# Antibody Fv mutations against the exodeoxyribonuclease 7 small subunit

Target, the exodeoxyribonuclease 7 small subunit from Alphaproteobacteria: MNENKKKDISFEEAMKDLEKIVEELNNGDLDLEKAINAYEKGVVLKNICEEKLKNAKERVEKIKPDDLEKV

Starting antibody Fv: VH: EVKLEESGGGLVQPGRSMKLSCVASGFDSDLVIMNWVRQSPEKGLEWIAQIIDLDPYRETYYSDSVKGRFTISRDDSKSSVYLQMKNLRSEDMGIYYCTWERIGSINWGQGTSVTVSS VL: DVVMTQTPLSLPVSLGDQASISCRSSQSLLDSDGYNQLHWYLQKPGQSPKLLIHRASNRASGVPDRFSGSGSGTDFTLKISRVEAEDLGVYFCSQQLQYPYTFGGGTKLELK

The predicted pose of the binder on its target:
Amino acid sequence: MNENKKKDISFEEAMKDLEKIVEELNNGDLDLEKAINAYEKGVVLKNICEEKLKNAKERVEKIKPDDLEKV
Amino acid sequence: EVKLEESGGGLVQPGRSMKLSCVASGFDSDLVIMNWVRQSPEKGLEWIAQIIDLDPYRETYYSDSVKGRFTISRDDSKSSVYLQMKNLRSEDMGIYYCTWERIGSINWGQGTSVTVSS
Amino acid sequence: DVVMTQTPLSLPVSLGDQASISCRSSQSLLDSDGYNQLHWYLQKPGQSPKLLIHRASNRASGVPDRFSGSGSGTDFTLKISRVEAEDLGVYFCSQQLQYPYTFGGGTKLELK
């Protein structure tokens, strides 16, 4: 069993896949069950993007002004 | 009817390892977000780990109390979720539940008991 | 970590009473879409928790309408308009806005 074969999603990949889902939903060609499934996956991708942005923001906030300035 | 069944719990000595399994059945949509949550008299309900499975991607998250010691994973069929627990401590004792969450619904299994005793 | 505080710890009632349980979070639970990521569970003796209310005010499937949730941001309330014997057990609130997900300490609804 290849339990961990899948890769971690990057922020850019999550954003791209989210944009594809938004386009599918806006086009209106999905039946109800497919539209609900697409919407739920879109919410998951949005939350992943937000988590990755939160983590990036925390890393930037840990950079102290002294680290950016000459001593 | 959605059913989650945990197994693999039992008695274990501190410092040893244990692997829990959760088998899902009766689901009518993808098992995208799965969690492990434990319950003890001392700490109550405590979220442990999450796996998000969006083919071809997989994301995992851990509570700080288990990070580096526990690993959440999933088989290729996506009907099973695992929790590999290494270097067990007395504070890891409790009932471990598998959950499946989605908008408007969260299913819990019956739980499997983990006892850590010297 | 978002700390979830429930009051009271124990709520003795008579059947037919109205019950009210409070949950407070150390941070706002309002997400970017305007939903409060606050959930309520009931754990009956010998059972796993079951979802009652999701997103502060929405009853889960099969939950009687005597259960209602309200509140926003950091202060939330679960009300039971007329307590029945099947409602006895421990009630938990939980936030699922931020990792780690966190739970309140529980409120035991029990007979006087």

The site combines a target loop, K6 to I9, with a helical surface where hydrophobic V43, V44, L45 and I48 lie among charged residues such as E40, K41, E51 and K52. Numbering is sequential along each chain. Binder residues are labelled heavy-chain or light-chain, and unlabelled residues belong to the target. Every structure and binding effect here is computed, not measured.

Each mutant is built on and compared with the current lead, initially the starting Fv.

## Heavy-chain E59->W / light-chain Q98->W

With heavy-chain E59->W / light-chain Q98->W in place, predicted binding falls sharply. In the current lead, heavy-chain E59 of CDR-H2 lies against D8 and I9, hydrogen-bonds to the I9 backbone and forms a salt bridge with K52. Light-chain Q98 of CDR-L3 hydrogen-bonds to K54. The mutant has no reliable pose, so its contacts cannot be read. Bulky indoles plausibly suit these lysine-facing positions poorly, but either mutation could be responsible.

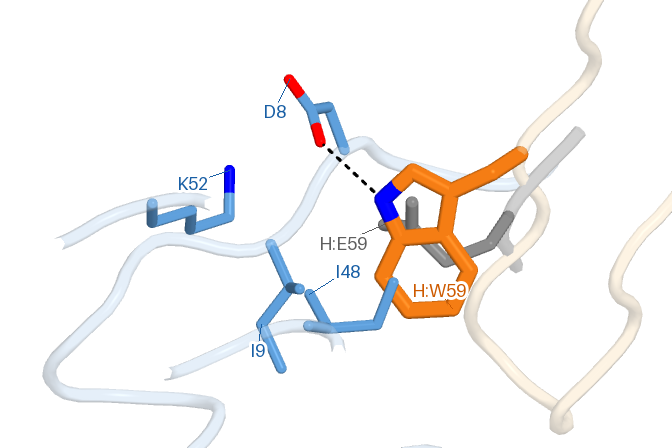
Heavy-chain E59->W beside D8, I9, I48 and K52, with the old side chain gray, the new one orange and target residues blue. Throughout, dashed lines are the polar contacts of just the one model drawn; the text goes by what most predictions agree on, which may be fewer bonds.

## Heavy-chain I52->R / light-chain D33->N

The complex bearing heavy-chain I52->R / light-chain D33->N is likely far looser than with the current lead. Heavy-chain I52 of CDR-H2 rests on I48, and light-chain D33 of CDR-L1 pairs with K46. The mutations put a charge at a hydrophobic contact and remove one from a salt bridge. Either could hurt, and no dependable pose emerges to tell them apart.

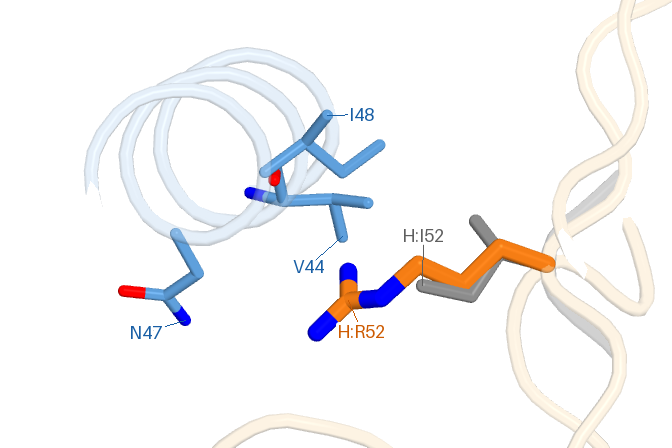
Heavy-chain I52->R, laid onto the earlier design's pose, near V44, N47 and I48.

## Heavy-chain P56->N / light-chain S32->L

The binder bearing heavy-chain P56->N / light-chain S32->L is predicted to engage the target less tightly than the current lead does. Heavy-chain position 56, in CDR-H2, only grazes K6 and K7 with either residue. Light-chain S32 of CDR-L1 hydrogen-bonds to K46 and E50, whereas leucine has no hydroxyl and merely brushes E50.

Elsewhere, light-chain Q98 loses its bond to K54, and heavy-chain D55 trades its K6 salt bridge for one with K41 and a backbone hydrogen bond to K6. The lost light-chain bonds may explain the decline, though neither mutation is isolated.

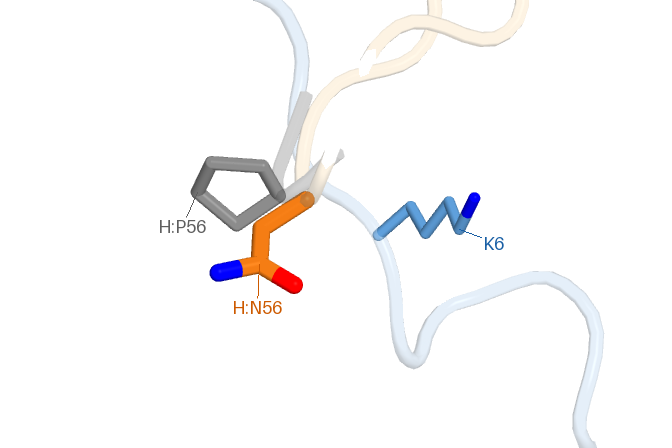
Heavy-chain P56->N next to K6.

## Heavy-chain E101->Q

The computed verdict on heavy-chain E101->Q is improved binding, and this mutant becomes the current lead. Neither residue at this CDR-H3 position makes steady contact with the target. The interface shifts, however: heavy-chain L31 settles onto E40, K41 and V44, while heavy-chain V32 and L54 leave V44 and heavy-chain Y61 leaves E51. Removing the charge appears to act indirectly, perhaps through the way the loops sit.

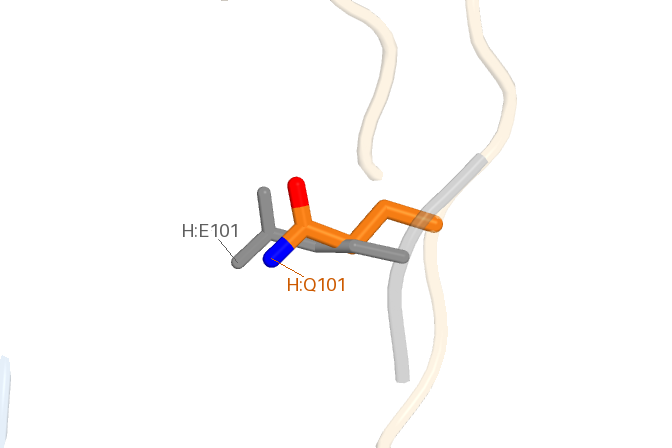
Heavy-chain E101->Q, with no target residue close enough to draw.

## Heavy-chain S105->P / light-chain Y35->N

Provided heavy-chain S105->P / light-chain Y35->N is present, the binder's hold is expected to tighten, and both mutations are carried forward. These CDR-H3 and CDR-L1 positions lack steady target contacts before and after. Framework residue heavy-chain Y61 returns to E51, and light-chain S32 loses its bond to E50. Proline may stiffen CDR-H3, but the contacts do not explain the gain or assign it to either mutation.

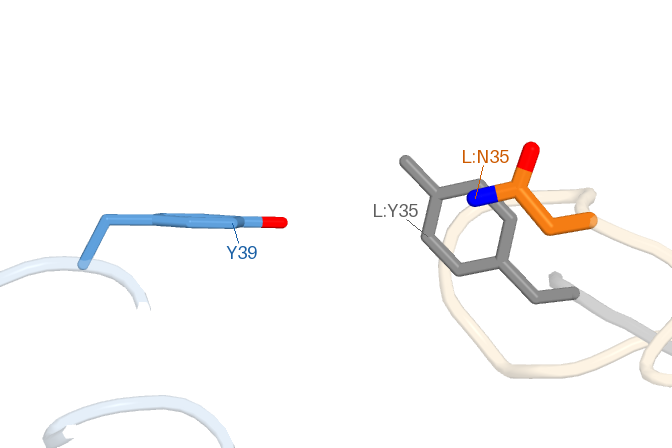
Light-chain Y35->N near Y39.

## Heavy-chain L54->Y / light-chain S32->R / light-chain D33->S

With heavy-chain L54->Y / light-chain S32->R / light-chain D33->S in place, modelled binding falls. In CDR-H2, tyrosine keeps the leucine's contacts with K41 and L45 and also reaches D17. Light-chain R32 gives up the serine's hydrogen bond to K46 and only skims E50. Light-chain D33, by now just brushing Y39, becomes a serine with no steady contact. The ring may fit poorly, or a more positive CDR-L1 may be unwelcome near K46.

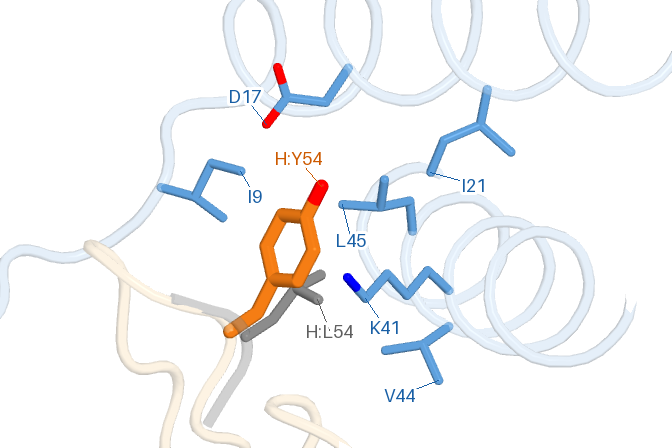
Heavy-chain L54->Y among I9, D17, I21, K41, V44 and L45.

## Heavy-chain V32->I / I103->F

The complex bearing heavy-chain V32->I / I103->F is likely looser than with the current lead. Heavy-chain position 32, in CDR-H1, has no steady contact with either residue. Heavy-chain I103 of CDR-H3 nestles against Y39, E40 and V43, and phenylalanine retains only Y39 and V43. A flat ring may match this surface less well, although the other mutation could contribute.

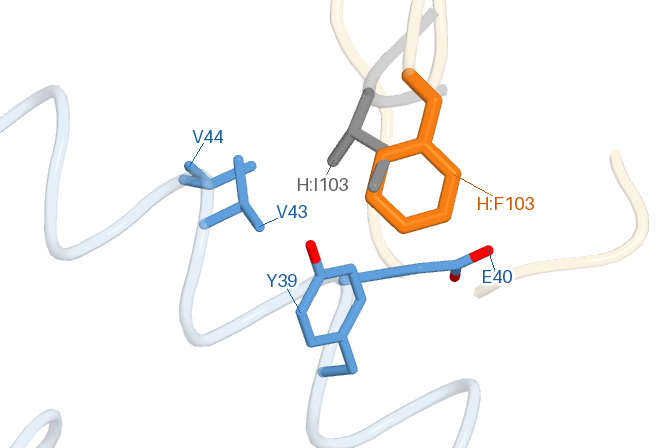
Heavy-chain I103->F facing Y39, E40, V43 and V44.

## Heavy-chain L31->N / D53->Y

The binder bearing heavy-chain L31->N / D53->Y is predicted to engage the target about as tightly as the current lead, which stays. In CDR-H1, asparagine loses the leucine's V44 contact but remains against E40 and K41 and hydrogen-bonds to N37 and E40. In CDR-H2, tyrosine replaces the aspartate's K6 salt bridge with packing against E3 and K6 and a hydrogen bond to the E3 backbone.

Heavy-chain R58 gains a salt bridge with D8 and a backbone bond with I9, while heavy-chain D30 loses its salt bridge with K41. Gains and losses appear to cancel.

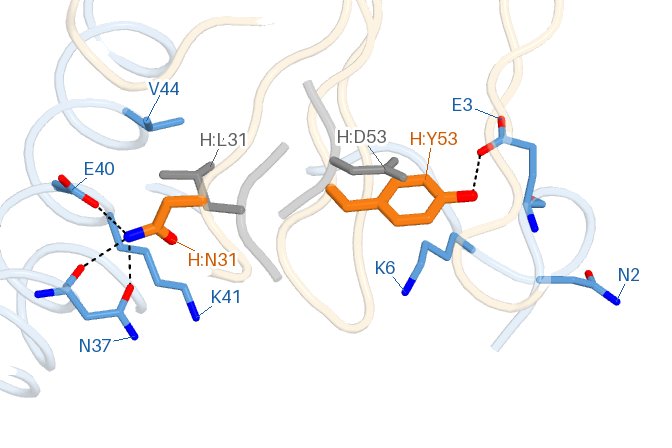
Heavy-chain L31->N / D53->Y with N2, E3, K6, N37, E40, K41 and V44.

## Heavy-chain E59->D / heavy-chain R102->G / light-chain S32->A

The computed verdict on heavy-chain E59->D / heavy-chain R102->G / light-chain S32->A is much worse binding. In the current lead, these residues pair with K52, pair with E40 and hydrogen-bond to K46, respectively. Aspartate keeps the charge but shortens the reach, glycine removes a CDR-H3 side chain, and alanine lacks the hydroxyl. Several polar links are thus at risk together, and without a trustworthy pose their shares remain unknown.

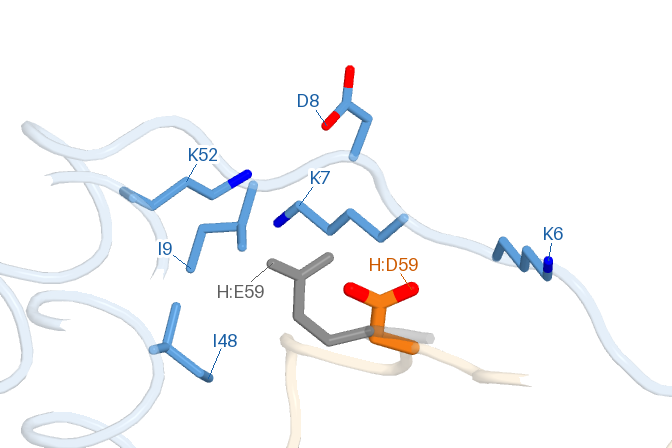
Heavy-chain E59->D near K6, K7, D8, I9, I48 and K52.

## Heavy-chain I103->Y

Provided heavy-chain I103->Y is present, the binder's hold is expected to loosen. Tyrosine touches Y39, E40 and V43 just as isoleucine does, so lost contacts do not explain the result. This mutation stands alone, and together with the phenylalanine mutant it suggests that an aromatic ring fits here less well than an aliphatic chain.

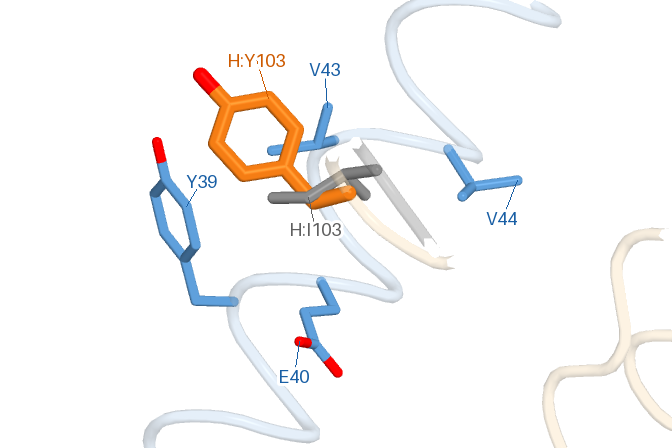
Heavy-chain I103->Y against Y39, E40, V43 and V44.

## Heavy-chain L31->Q / D55->F / I103->T

With heavy-chain L31->Q / D55->F / I103->T in place, predicted binding falls steeply. Glutamine keeps K41 but loses the leucine's contacts with E40 and V44. Phenylalanine, in CDR-H2, drops the K6 salt bridge and finds no steady partner. Threonine keeps E40 and V43 but not Y39. Heavy-chain D30 also loses its K41 salt bridge, although heavy-chain L54 regains V44. Thinner hydrophobic packing along the helix is a plausible cause, but no single mutation can be blamed.

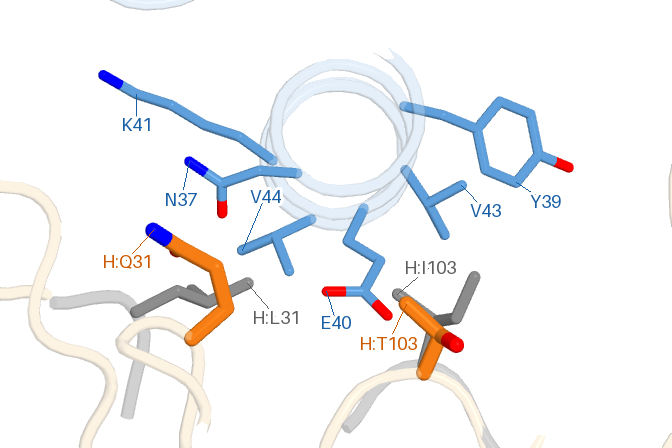
Heavy-chain I103->T / L31->Q along N37, Y39, E40, K41, V43 and V44.

## Heavy-chain D55->T

The complex bearing heavy-chain D55->T is likely about as tight as with the current lead, so the mutation is not kept. Threonine gives up the K6 salt bridge and makes no steady contact. That bridge seems to contribute little, making its loss an unlikely explanation for the preceding mutant's decline.

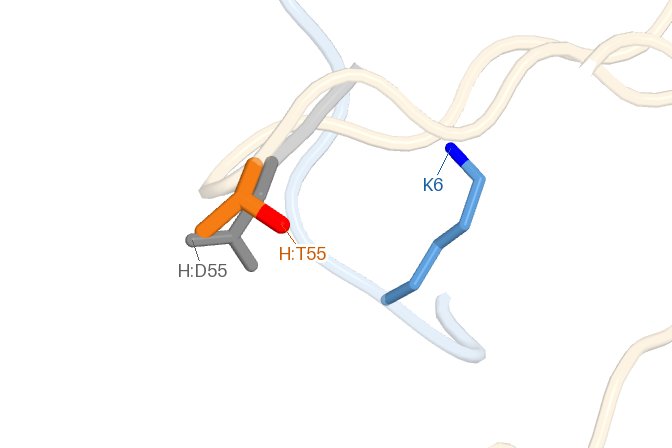
Heavy-chain D55->T beside K6.

## Heavy-chain D53->L / L54->I / P56->E

The binder bearing heavy-chain D53->L / L54->I / P56->E is predicted to engage the target more tightly, and it becomes the current lead. Leucine packs against K6 in place of the aspartate's salt bridge, plausibly using the lysine's hydrocarbon stem. Isoleucine keeps K41 and L45, and glutamate preserves the backbone hydrogen bond that proline by now makes with K7.

Heavy-chain D55 gains a backbone bond to K6 and a salt bridge with K41, though it also nears the like-charged D17. Unfavorable pairings of heavy-chain R58 and R74 with K6, and of heavy-chain E59 with D8, disappear. This relief may help, but the credit belongs to the mutations as a set.

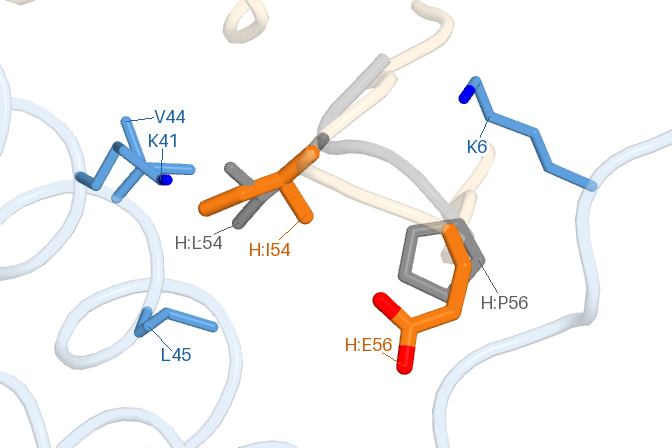
Heavy-chain L54->I / P56->E with K6, K41, V44 and L45.

## Heavy-chain E56->D

The computed verdict on heavy-chain E56->D is steady binding, and the current lead stays. Both residues bond to K7 backbone to backbone, which probably makes side-chain length unimportant. Heavy-chain R102 takes over from heavy-chain S29 in hydrogen-bonding to N37.

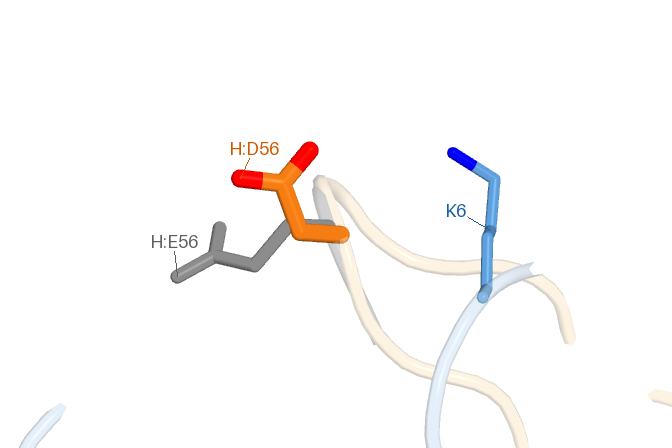
Heavy-chain E56->D near K6.

## Heavy-chain S29->D / D55->S / I103->M

Provided heavy-chain S29->D / D55->S / I103->M is present, the binder's hold is expected to stay about level, and the mutations are not kept. In CDR-H1, aspartate loses the serine's bond to N37. Heavy-chain S55 keeps the backbone bond to K6 while shedding both the K41 salt bridge and the repulsion from D17, changes that may offset each other. Methionine retains E40 and V43 but not Y39, suggesting that a flexible nonpolar chain can serve, at least in this combination.

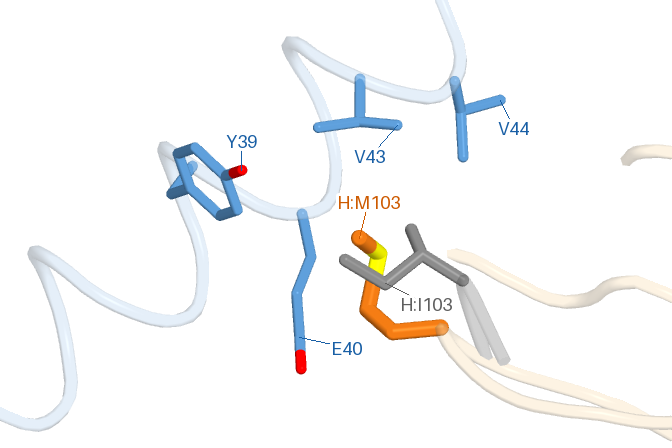
Heavy-chain I103->M by Y39, E40, V43 and V44.

## The final design

The best design carries heavy-chain D53->L / L54->I / P56->E / E101->Q / S105->P and light-chain Y35->N. It is predicted to bind far better than the starting Fv, with a confidently modelled interface.

Final sequence: VH: EVKLEESGGGLVQPGRSMKLSCVASGFDSDLVIMNWVRQSPEKGLEWIAQIILIDEYRETYYSDSVKGRFTISRDDSKSSVYLQMKNLRSEDMGIYYCTWQRIGPINWGQGTSVTVSS VL: DVVMTQTPLSLPVSLGDQASISCRSSQSLLDSDGNNQLHWYLQKPGQSPKLLIHRASNRASGVPDRFSGSGSGTDFTLKISRVEAEDLGVYFCSQQLQYPYTFGGGTKLELK

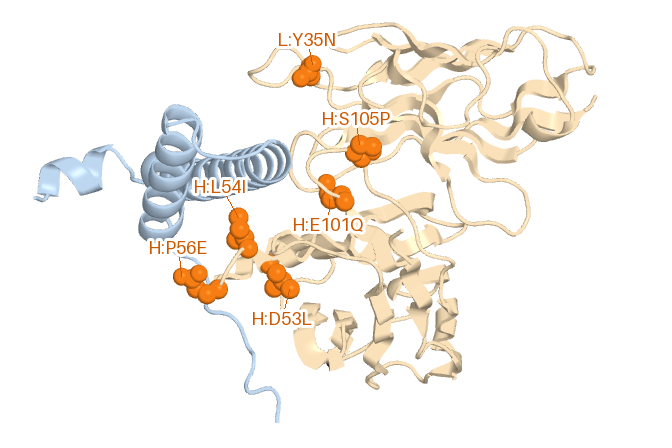
The whole final complex, target pale blue and binder pale orange, with side chains that differ from the start as orange spheres.

## What this target wants from a binder

The predictions favor an interface carried mainly by the heavy chain, with aliphatic side chains along the helical surface: heavy-chain L31 on E40, K41 and V44, heavy-chain I52 on V44 and I48, heavy-chain I54 on K41 and L45, and heavy-chain I103 on Y39, E40 and V43.

At the target loop, they favor backbone hydrogen bonds from heavy-chain positions 55, 56 and 58, with packing from heavy-chain L53 and Y57. Salt bridges to K6 appear dispensable. The favored design pairs heavy-chain D30 with K41, heavy-chain R58 with D8, heavy-chain E59 with K52 and heavy-chain R102 with E40, while heavy-chain Y61 and light-chain Y99 rest on E51. Positions without direct contact also count, as neutral glutamine at heavy-chain 101 shows.

The predictions disfavor an aromatic ring at heavy-chain 103. They also caution against arginine at heavy-chain 52 and against replacing heavy-chain E59, heavy-chain R102 or light-chain S32, though that evidence comes only from combined mutations.